The binder covers a surface of desulfoferrodoxin made mostly of loops, where histidines and a proline lie beside several acidic side chains. It is an antibody Fv. Its residues are marked heavy or light, unmarked residues belong to the target, and numbering is sequential along each chain.

Target sequence: MTGMPVLYKCDKCGKVIMITSSGEGKLVCCDQDMRLLEAKTADFKNEKHVPIIEKSAGGIKVTVGSIIHPMTEEHHIEWIAVVDGDKFMAKCLKPGDEPVAEFPISNTNVKAFEYCNIHEFWSNGK

Starting Fv: VH: EVQLVQSGAEVKKPGSSVKVSCKASGGTADQYTDSWVRQAPGQGLEWMGVIIPSWDETNYAQKFQGRVTITADESTSTAYMELSSLRSEDTAVYYCARVEYSFPTRKRVIYWGQGTLVTVSS VL: NFMLTQPHSVSESPGKTVTISCTRSSGSIRGNKVQWYQQRPGSAPTTVIYDNNKRPSGVPDRFSGSIDSSSNSASLTISGLKTEDEADYYCQSGDKRKPILVFGGGTKLTVL

Predicted structure:
């Protein structure tokens, strides 16, 4: 698995899946086609979802977003991920965590992603 | 420790509006939410809506959509709930409830205000 | 949306143990954390359990909470019942996919 994560969502039950190995078949859940998620790369008005990458002592630190995202039961980031060449790394988050992840990689020019329980899939667009 | 103090009881005529305040003191949380919950005489607790003040984000129960407006003023640590087009069945005690979140402990603390009686009568 | 169903009333003698159930009508109770509130007559609610099984500071350890995924329910258990425990008890949960909260119908606990 390289490059951008390929995600599909069921609009009936909310299940999200990631394709780790490509295939030709059709994805169906709850008797309907699953929807391909497009990563959003531009913040809406006051909502700051685009992941921000900074150098840290142990590698890189990814924060969501330029105004810290809520981490309440009602509205929170479920995970943050990065892709660096052949490596895919993710941190799962729960309400009450900071919307932050650190990864042990030296390259700050990587693709970063996050998933929000309300506003879905986002990327830094790299 | 947070203390939530609500505005006093009100008597309103049908068709009018009421705005209840909830002032917090003593909070040091990293993030918080303020919910509004009402209780009609002899009945249970009914969630009306919530605000996340850091993003000025509101969510309302479908039953109250279009009649309720929840706002917050972070400079005074005060939340407000306004209910319009009042009817007799809106007679209830209105509570604010705050959930505080502290990083990195994942500690959640839930506080309740003392309640505000709103009576709607002709 | 979903509902949380509680028994209307329960009663038990001082010193005994009571369990109050809270059954979720749709979606899984696992992953949708349950709170429990106590309300004495004429008073505001207070929190006795949050996040399924955690007690706020000052709540006695005779109050405990649990969940059961097979019955899709939560339970509040009060051991060593005291007359001051006589109150209404409400469960509350949410939906991690939607920013909503739902209360159970409430249970009146009588200590006889």
């Amino acid at each position: 698995m390289t490059g951008m994560p390929v995600l599909y969502k069921c609009d009936k039950c909310g299940k999200v899946i990631m394709i780790t190995s490509s295939g030709e078949g059709k994805l169906v859940c709850c008797d309907q086609d699953m929807r391909l998620l497009e990563a959003k790369t531009a913040d809406f008005k006051n909502e700051k979802h685009v992941p921000i990458i900074e150098k840290s002592a142990g590698g890189i630190k990814v924060t969501v977003g330029s105004i810290i995202h809520p981490m309440t039961e009602e509205h929170h980031i479920e995970w943050i991920a990065v892709v660096d060449g052949d490596k895919f790394m993710a941190k799962c988050l729960k309400p009450g965590d900071e919307p932050v992840a650190e990864f042990p990689i030296s390259n700050t020019n990587v693709k970063a992603f996050e998933y929000c329980n309300i506003h879905e899939f986002w990327s830094n667009g790299k | 420790e947070v203390q939530l103090v609500q505005s006093g009881a009100e008597v309103k005529k049908p068709g009018s509006s009421v705005k209840v305040s909830c002032k917090a003191s003593g909070g040091t949380a990293d993030q918080y939410t303020d919910s509004w919950v009402r209780q009609a005489p002899g009945q249970g607790l009914e969630w009306m809506g919530v605000i996340i003040p850091s993003w000025d984000e509101t969510n309302y129960a479908q039953k109250f959509q279009g009649r309720v407006t929840i706002t917050a003023d972070e400079s005074t640590s005060t939340a407000y709930m306004e209910l319009s087009s009042l009817r007799s069945e809106d007679t209830a005690v209105y509570y604010c409830a705050r959930v505080e979140y502290s990083f990195p402990t994942r500690k959640r603390v839930i506080y309740w205000g003392q309640g505000t009686l709103v009576t709607v009568s002709s | 949306n979903f509902m949380l169903t509680q028994p209307h009333s329960v009663s038990e003698s001082p010193g005994k143990t009571v369990t109050i159930s809270c059954t979720r009508s749709s979606g899984s109770i696992r992953g949708n954390k349950v709170q429990w509130y106590q309300q004495r007559p004429g008073s505001a609610p207070t929190t006795v359990i949050y996040d399924n099984n955690k007690r706020p500071s000052g709540v006695p350890d005779r109050f405990s909470g649990s969940i059961d995924s097979s019955s899709n329910s939560a339970s509040l258990t009060i051991s060593g019942l005291k007359t001051e425990d006589e109150a209404d008890y409400y469960c509350q949960s949410g939906d991690k996919r939607k920013p909503i909260l739902v209360f159970g119908g409430g249970t009146k606990l009588t200590v006889l």

All structures and effects on binding described here come from computation, with nothing measured at the bench. Each mutant is built on and compared with the parent sequence, the best design up to that point.

The first mutant changes heavy Q to S at position 31, W to M at 55 and E to S at 57, and its predicted affinity is lower. In the parent, heavy W55 rests against E47, K48, H49, H69, P70 and H75, heavy Q31 hydrogen bonds to the H69 and M71 backbone, and heavy E57 bonds to H75. Smaller side chains may fall short of these partners, but the mutant cannot be placed reliably.

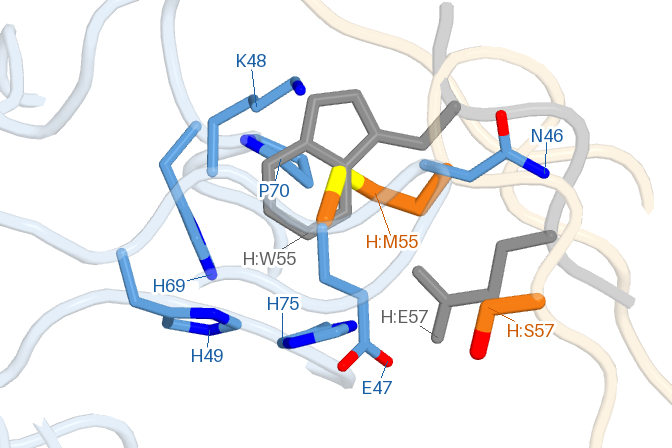
Heavy W to M at 55 and E to S at 57 near H49, P70 and H75, with old side chains gray, new ones orange and target residues blue. These views use one predicted model apiece and draw its polar contacts as dashes; the text follows the consensus of the predictions, so the two can differ.

Changing heavy W to I at position 55, heavy E to S at 57 and light K to S at 96 is predicted to impair binding severely. No dependable complex emerges. Isoleucine lacks both the broad ring of heavy W55 and its NH, the likely donor to the I68 backbone. Light K96 bonds to N117 through its backbone, which serine could in principle still do.

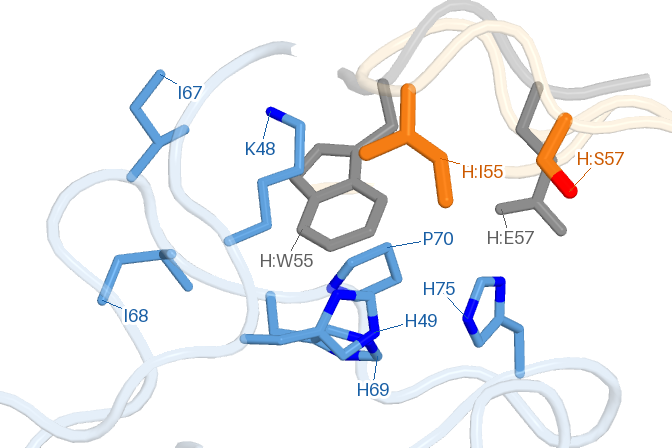
Heavy W to I at 55 and E to S at 57, beside I68, P70 and H75.

Heavy W to Y at position 55, heavy Y to L at 101 and light P to L at 99 are together predicted to be very damaging. The parent's heavy Y101 lies on T72 and hydrogen bonds to the E73 backbone, while light P99 meets I118. The new contacts are uncertain, but keeping an aromatic ring at heavy 55 is not enough in this combination.

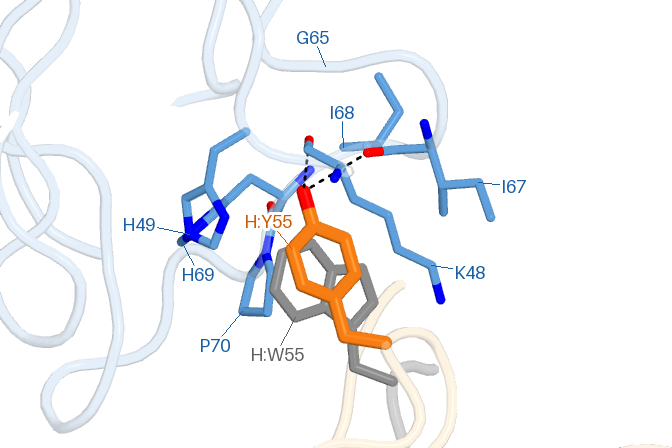
Heavy W to Y at 55, among K48, H49, H69 and P70.

With heavy Y to F at position 101 and F to H at 103, predicted affinity is much lower. The former removes a hydroxyl, and the latter puts a smaller, polar ring where heavy F103 lies across M71, G96, D97 and E98. Either could matter, and there is no trustworthy structure to separate them.

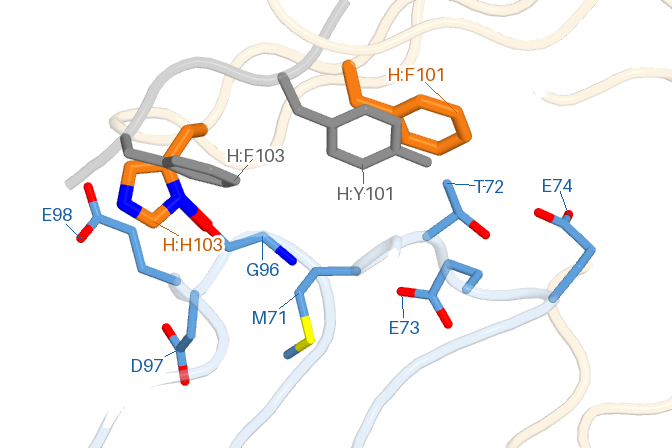
Heavy Y to F at 101 and F to H at 103, with M71, T72, E73 and D97.

A mutant carrying heavy E to Q at position 57, heavy F to V at 103 and light L to F at 101 also has far lower predicted affinity. Its placement is unresolved. Valine probably covers less of the G96 loop than phenylalanine does, though the altered charge beside H75 or extra bulk where light L101 grazes E74 may contribute.

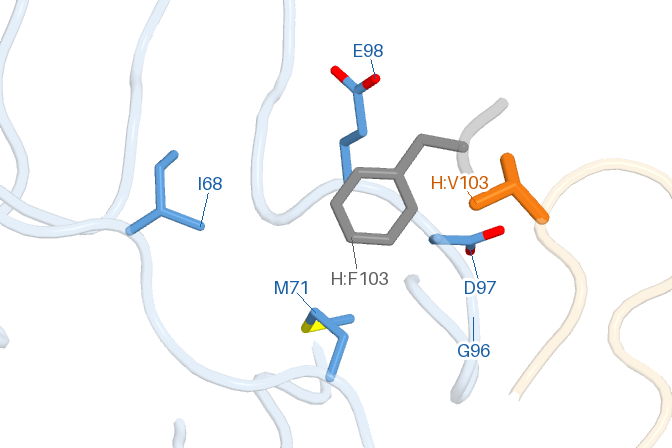
Heavy F to V at 103, facing M71, G96, D97 and E98.

Changing heavy R to K at both positions 106 and 108 is predicted to improve binding. The lysines keep the respective salt bridges to D97 and E73, with less packing. Heavy R106 sits near the like-charged K94 and its replacement does not, so reduced repulsion is a plausible explanation. Heavy Y101 also gains G96, while heavy F103 loses M71. This mutant becomes the parent sequence.

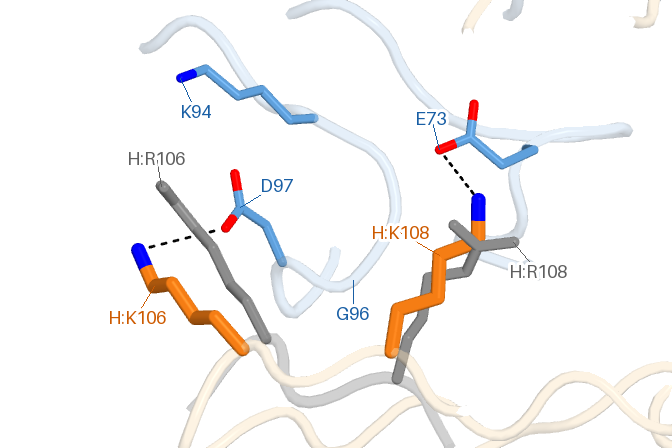
Heavy R to K at 106 and 108, with E73, K94 and D97.

Heavy T to L at position 33 with Y to Q at 101 is predicted to be highly damaging. Both original residues press against T72. Leucine may crowd that spot and glutamine gives up the flat ring, although the modelled complex is too uncertain to confirm either explanation.

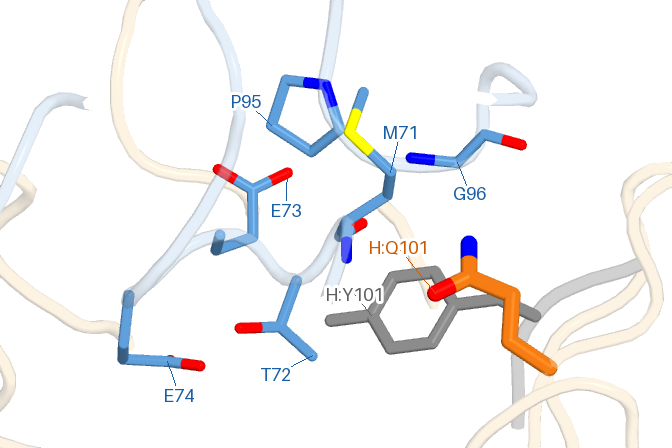
Heavy Y to Q at 101, near T72, E73 and G96.

For heavy Y to F at position 101, light D to L at 51 and light L to K at 101, predicted affinity is lower. The light changes look helpful locally: light L51 removes a negative charge near E73, and light K101 pairs with E73 and E74. However, heavy F101 keeps T72 while losing G96 and the E73 backbone bond, and light K33 loses its salt bridge to E73. This suggests a role for the tyrosine hydroxyl without isolating it.

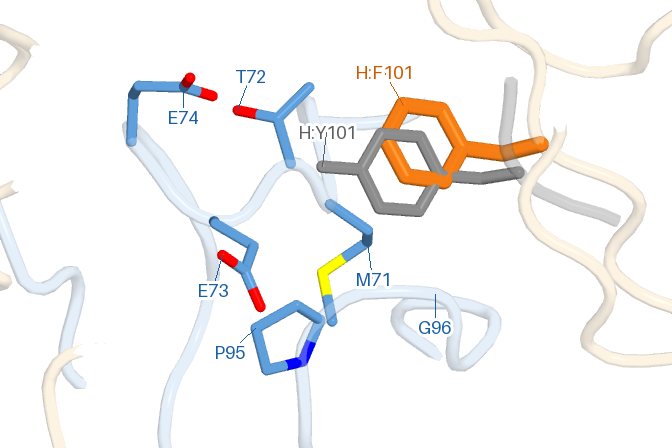
Heavy Y to F at 101, beside T72, E73 and G96.

Combining heavy K to P at position 106 with light K to R at 96 and R to K at 97 is predicted to impair binding. Proline gives up the D97 salt bridge. Light K97 still touches G14 but lacks the arginine's contact with C13 and bond to the K12 backbone. A new salt bridge from light R96 to E78 apparently does not compensate.

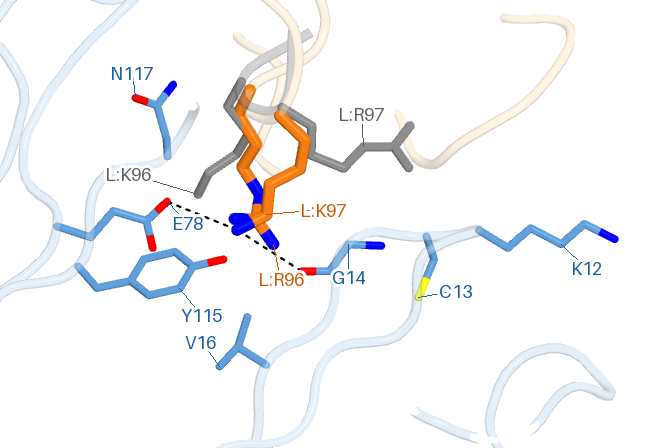
Light K to R at 96 and R to K at 97, with K12, C13, G14 and E78.

When heavy T to N at position 33 accompanies light K to Q at 96, predicted affinity is far lower. Asparagine may fit T72 less well than threonine, and glutamine removes a positive charge near an acidic region. With no reliable arrangement of the complex, the size of the drop remains unexplained.

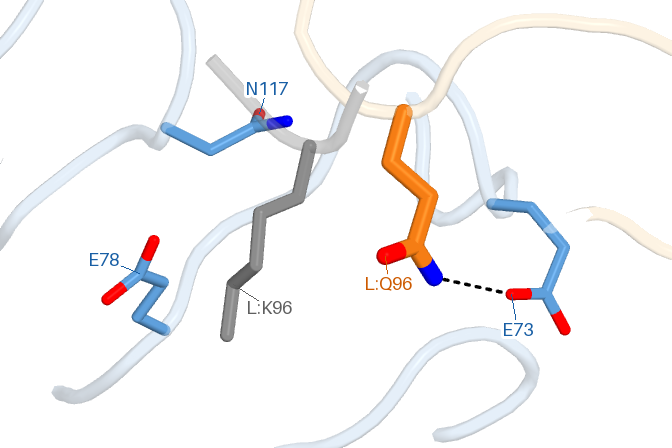
Light K to Q at 96, near E73, E78 and N117.

Heavy F to N at position 103, with light D to R at 51 and R to Q at 97, is predicted to be damaging. Heavy N103 makes no lasting contact where phenylalanine spans G96 through P99. Light R51 pairs with E73, but light K33 stops doing so, and light Q97 trades K12 and C13 for K9. Heavy Q31 also loses its H69 bond. The missing aromatic packing is one likely cost.

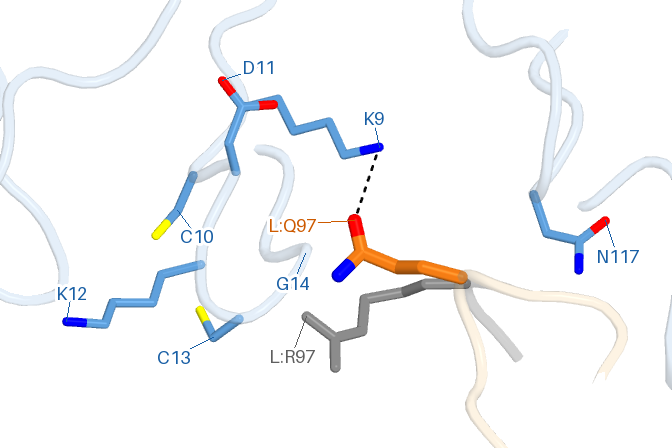
Light R to Q at 97, alongside K9, K12, C13 and G14.

Light R to F at position 97 and P to L at 99 are predicted to be tolerated, with binding about level. Phenylalanine stays against C13 and G14 without the K12 backbone bond, and leucine adds H75 to the proline's contact with E74. Extra packing may offset the lost bond. The parent sequence is kept.

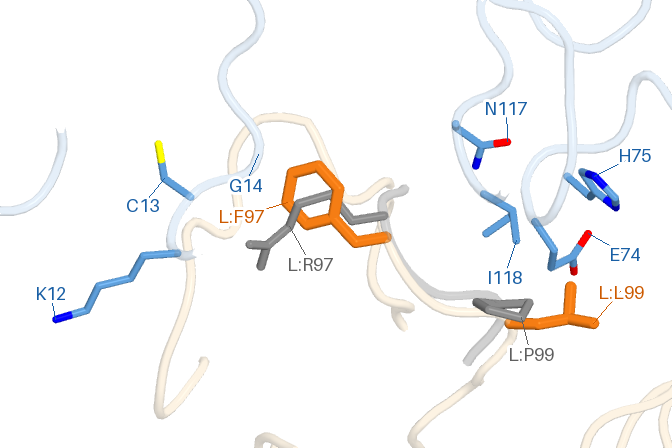
Light R to F at 97 and P to L at 99, with C13, G14, E74 and H75.

Heavy S to Y at position 54 plus light P to A at 99 leaves predicted affinity essentially unchanged. Where serine only brushes P70, tyrosine lies on I67 and I68 and bonds to the I68 backbone. Alanine keeps the E74 contact, while light K33 loses its E73 salt bridge. These effects may cancel, and neither change is carried forward.

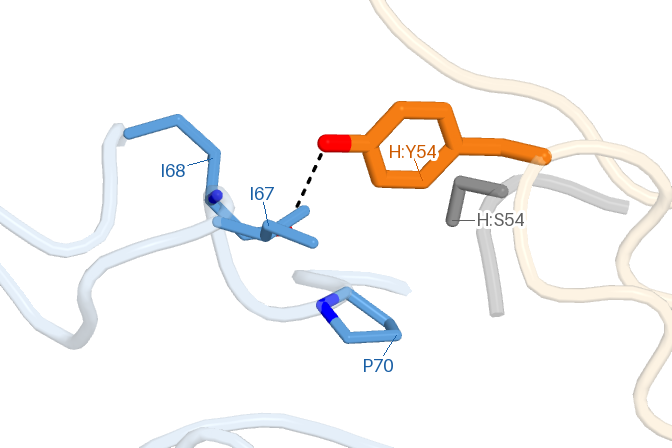
Heavy S to Y at 54, next to I67, I68 and P70.

Light K to N at position 33, G to H at 94 and P to M at 99 are together predicted to be strongly advantageous. Light N33 replaces the E73 salt bridge with a hydrogen bond and close packing. Light H94 also meets E73, where glycine has no stable contact, and light M99 reaches I118 as well as E74. Light L101 settles against E74, and heavy F103 regains M71. A closer fit around the glutamates probably helps, but no single change can take the credit. This mutant becomes the parent sequence.

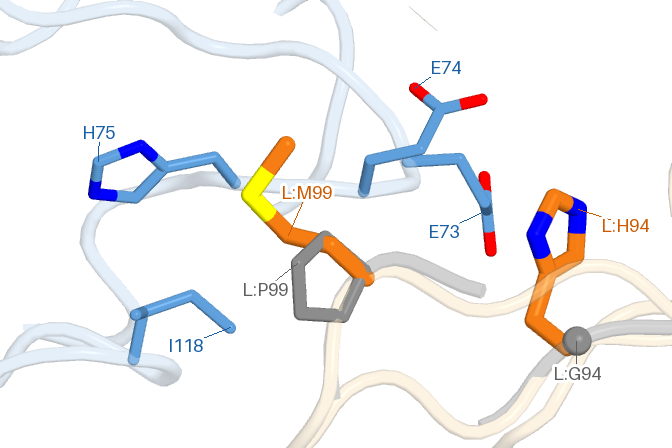
Light G to H at 94 and P to M at 99, with E73, E74 and I118.

Changing heavy Y to V at position 101 and light L to W at 101 is predicted to impair binding greatly. Valine touches only G96, giving up T72, P95 and the E73 backbone bond. Tryptophan exchanges packing on E74 for a hydrogen bond, which seems too little to make up for the tyrosine.

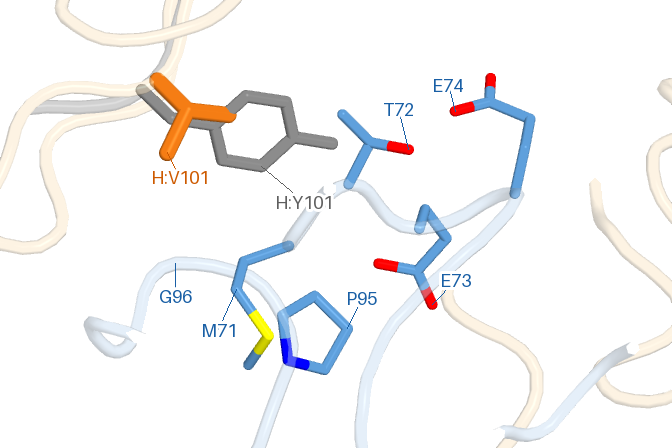
Heavy Y to V at 101, among T72, E73, P95 and G96.

The best design overall carries heavy R to K at positions 106 and 108, and light K to N at 33, G to H at 94 and P to M at 99. Its predicted affinity is much higher than that of the starting Fv, though the modelled interface is only moderately certain.

Best design: VH: EVQLVQSGAEVKKPGSSVKVSCKASGGTADQYTDSWVRQAPGQGLEWMGVIIPSWDETNYAQKFQGRVTITADESTSTAYMELSSLRSEDTAVYYCARVEYSFPTKKKVIYWGQGTLVTVSS VL: NFMLTQPHSVSESPGKTVTISCTRSSGSIRGNNVQWYQQRPGSAPTTVIYDNNKRPSGVPDRFSGSIDSSSNSASLTISGLKTEDEADYYCQSHDKRKMILVFGGGTKLTVL

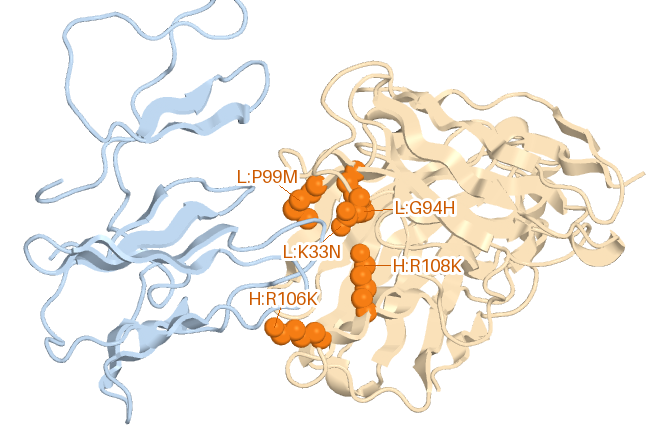
The whole final complex, with the target pale blue, the binder pale orange and side chains that differ from the start as orange spheres.

For this target, the predictions favor large aromatic side chains on the heavy loops: heavy W55 against P70 and the histidines, heavy Y101 on T72 with a bond to the E73 backbone, and heavy F103 across M71 and G96 through P99. Every mutant replacing one of them fares worse, though always with other changes present. Heavy Q31 and E57 add hydrogen bonds, and the small heavy T33 fits against T72.

Around these, the predictions favor lysines at heavy 106 and 108 for D97 and E73, polar residues at light 33 and 94 that fit closely around E73, and a flexible hydrophobic residue at light 99 reaching I118. Heavy 54 and light 97 and 99 appear to allow some variety. The predictions argue against shrinking the aromatics, dropping the D97 pairing, or expecting extra salt bridges to repay lost packing and backbone hydrogen bonds.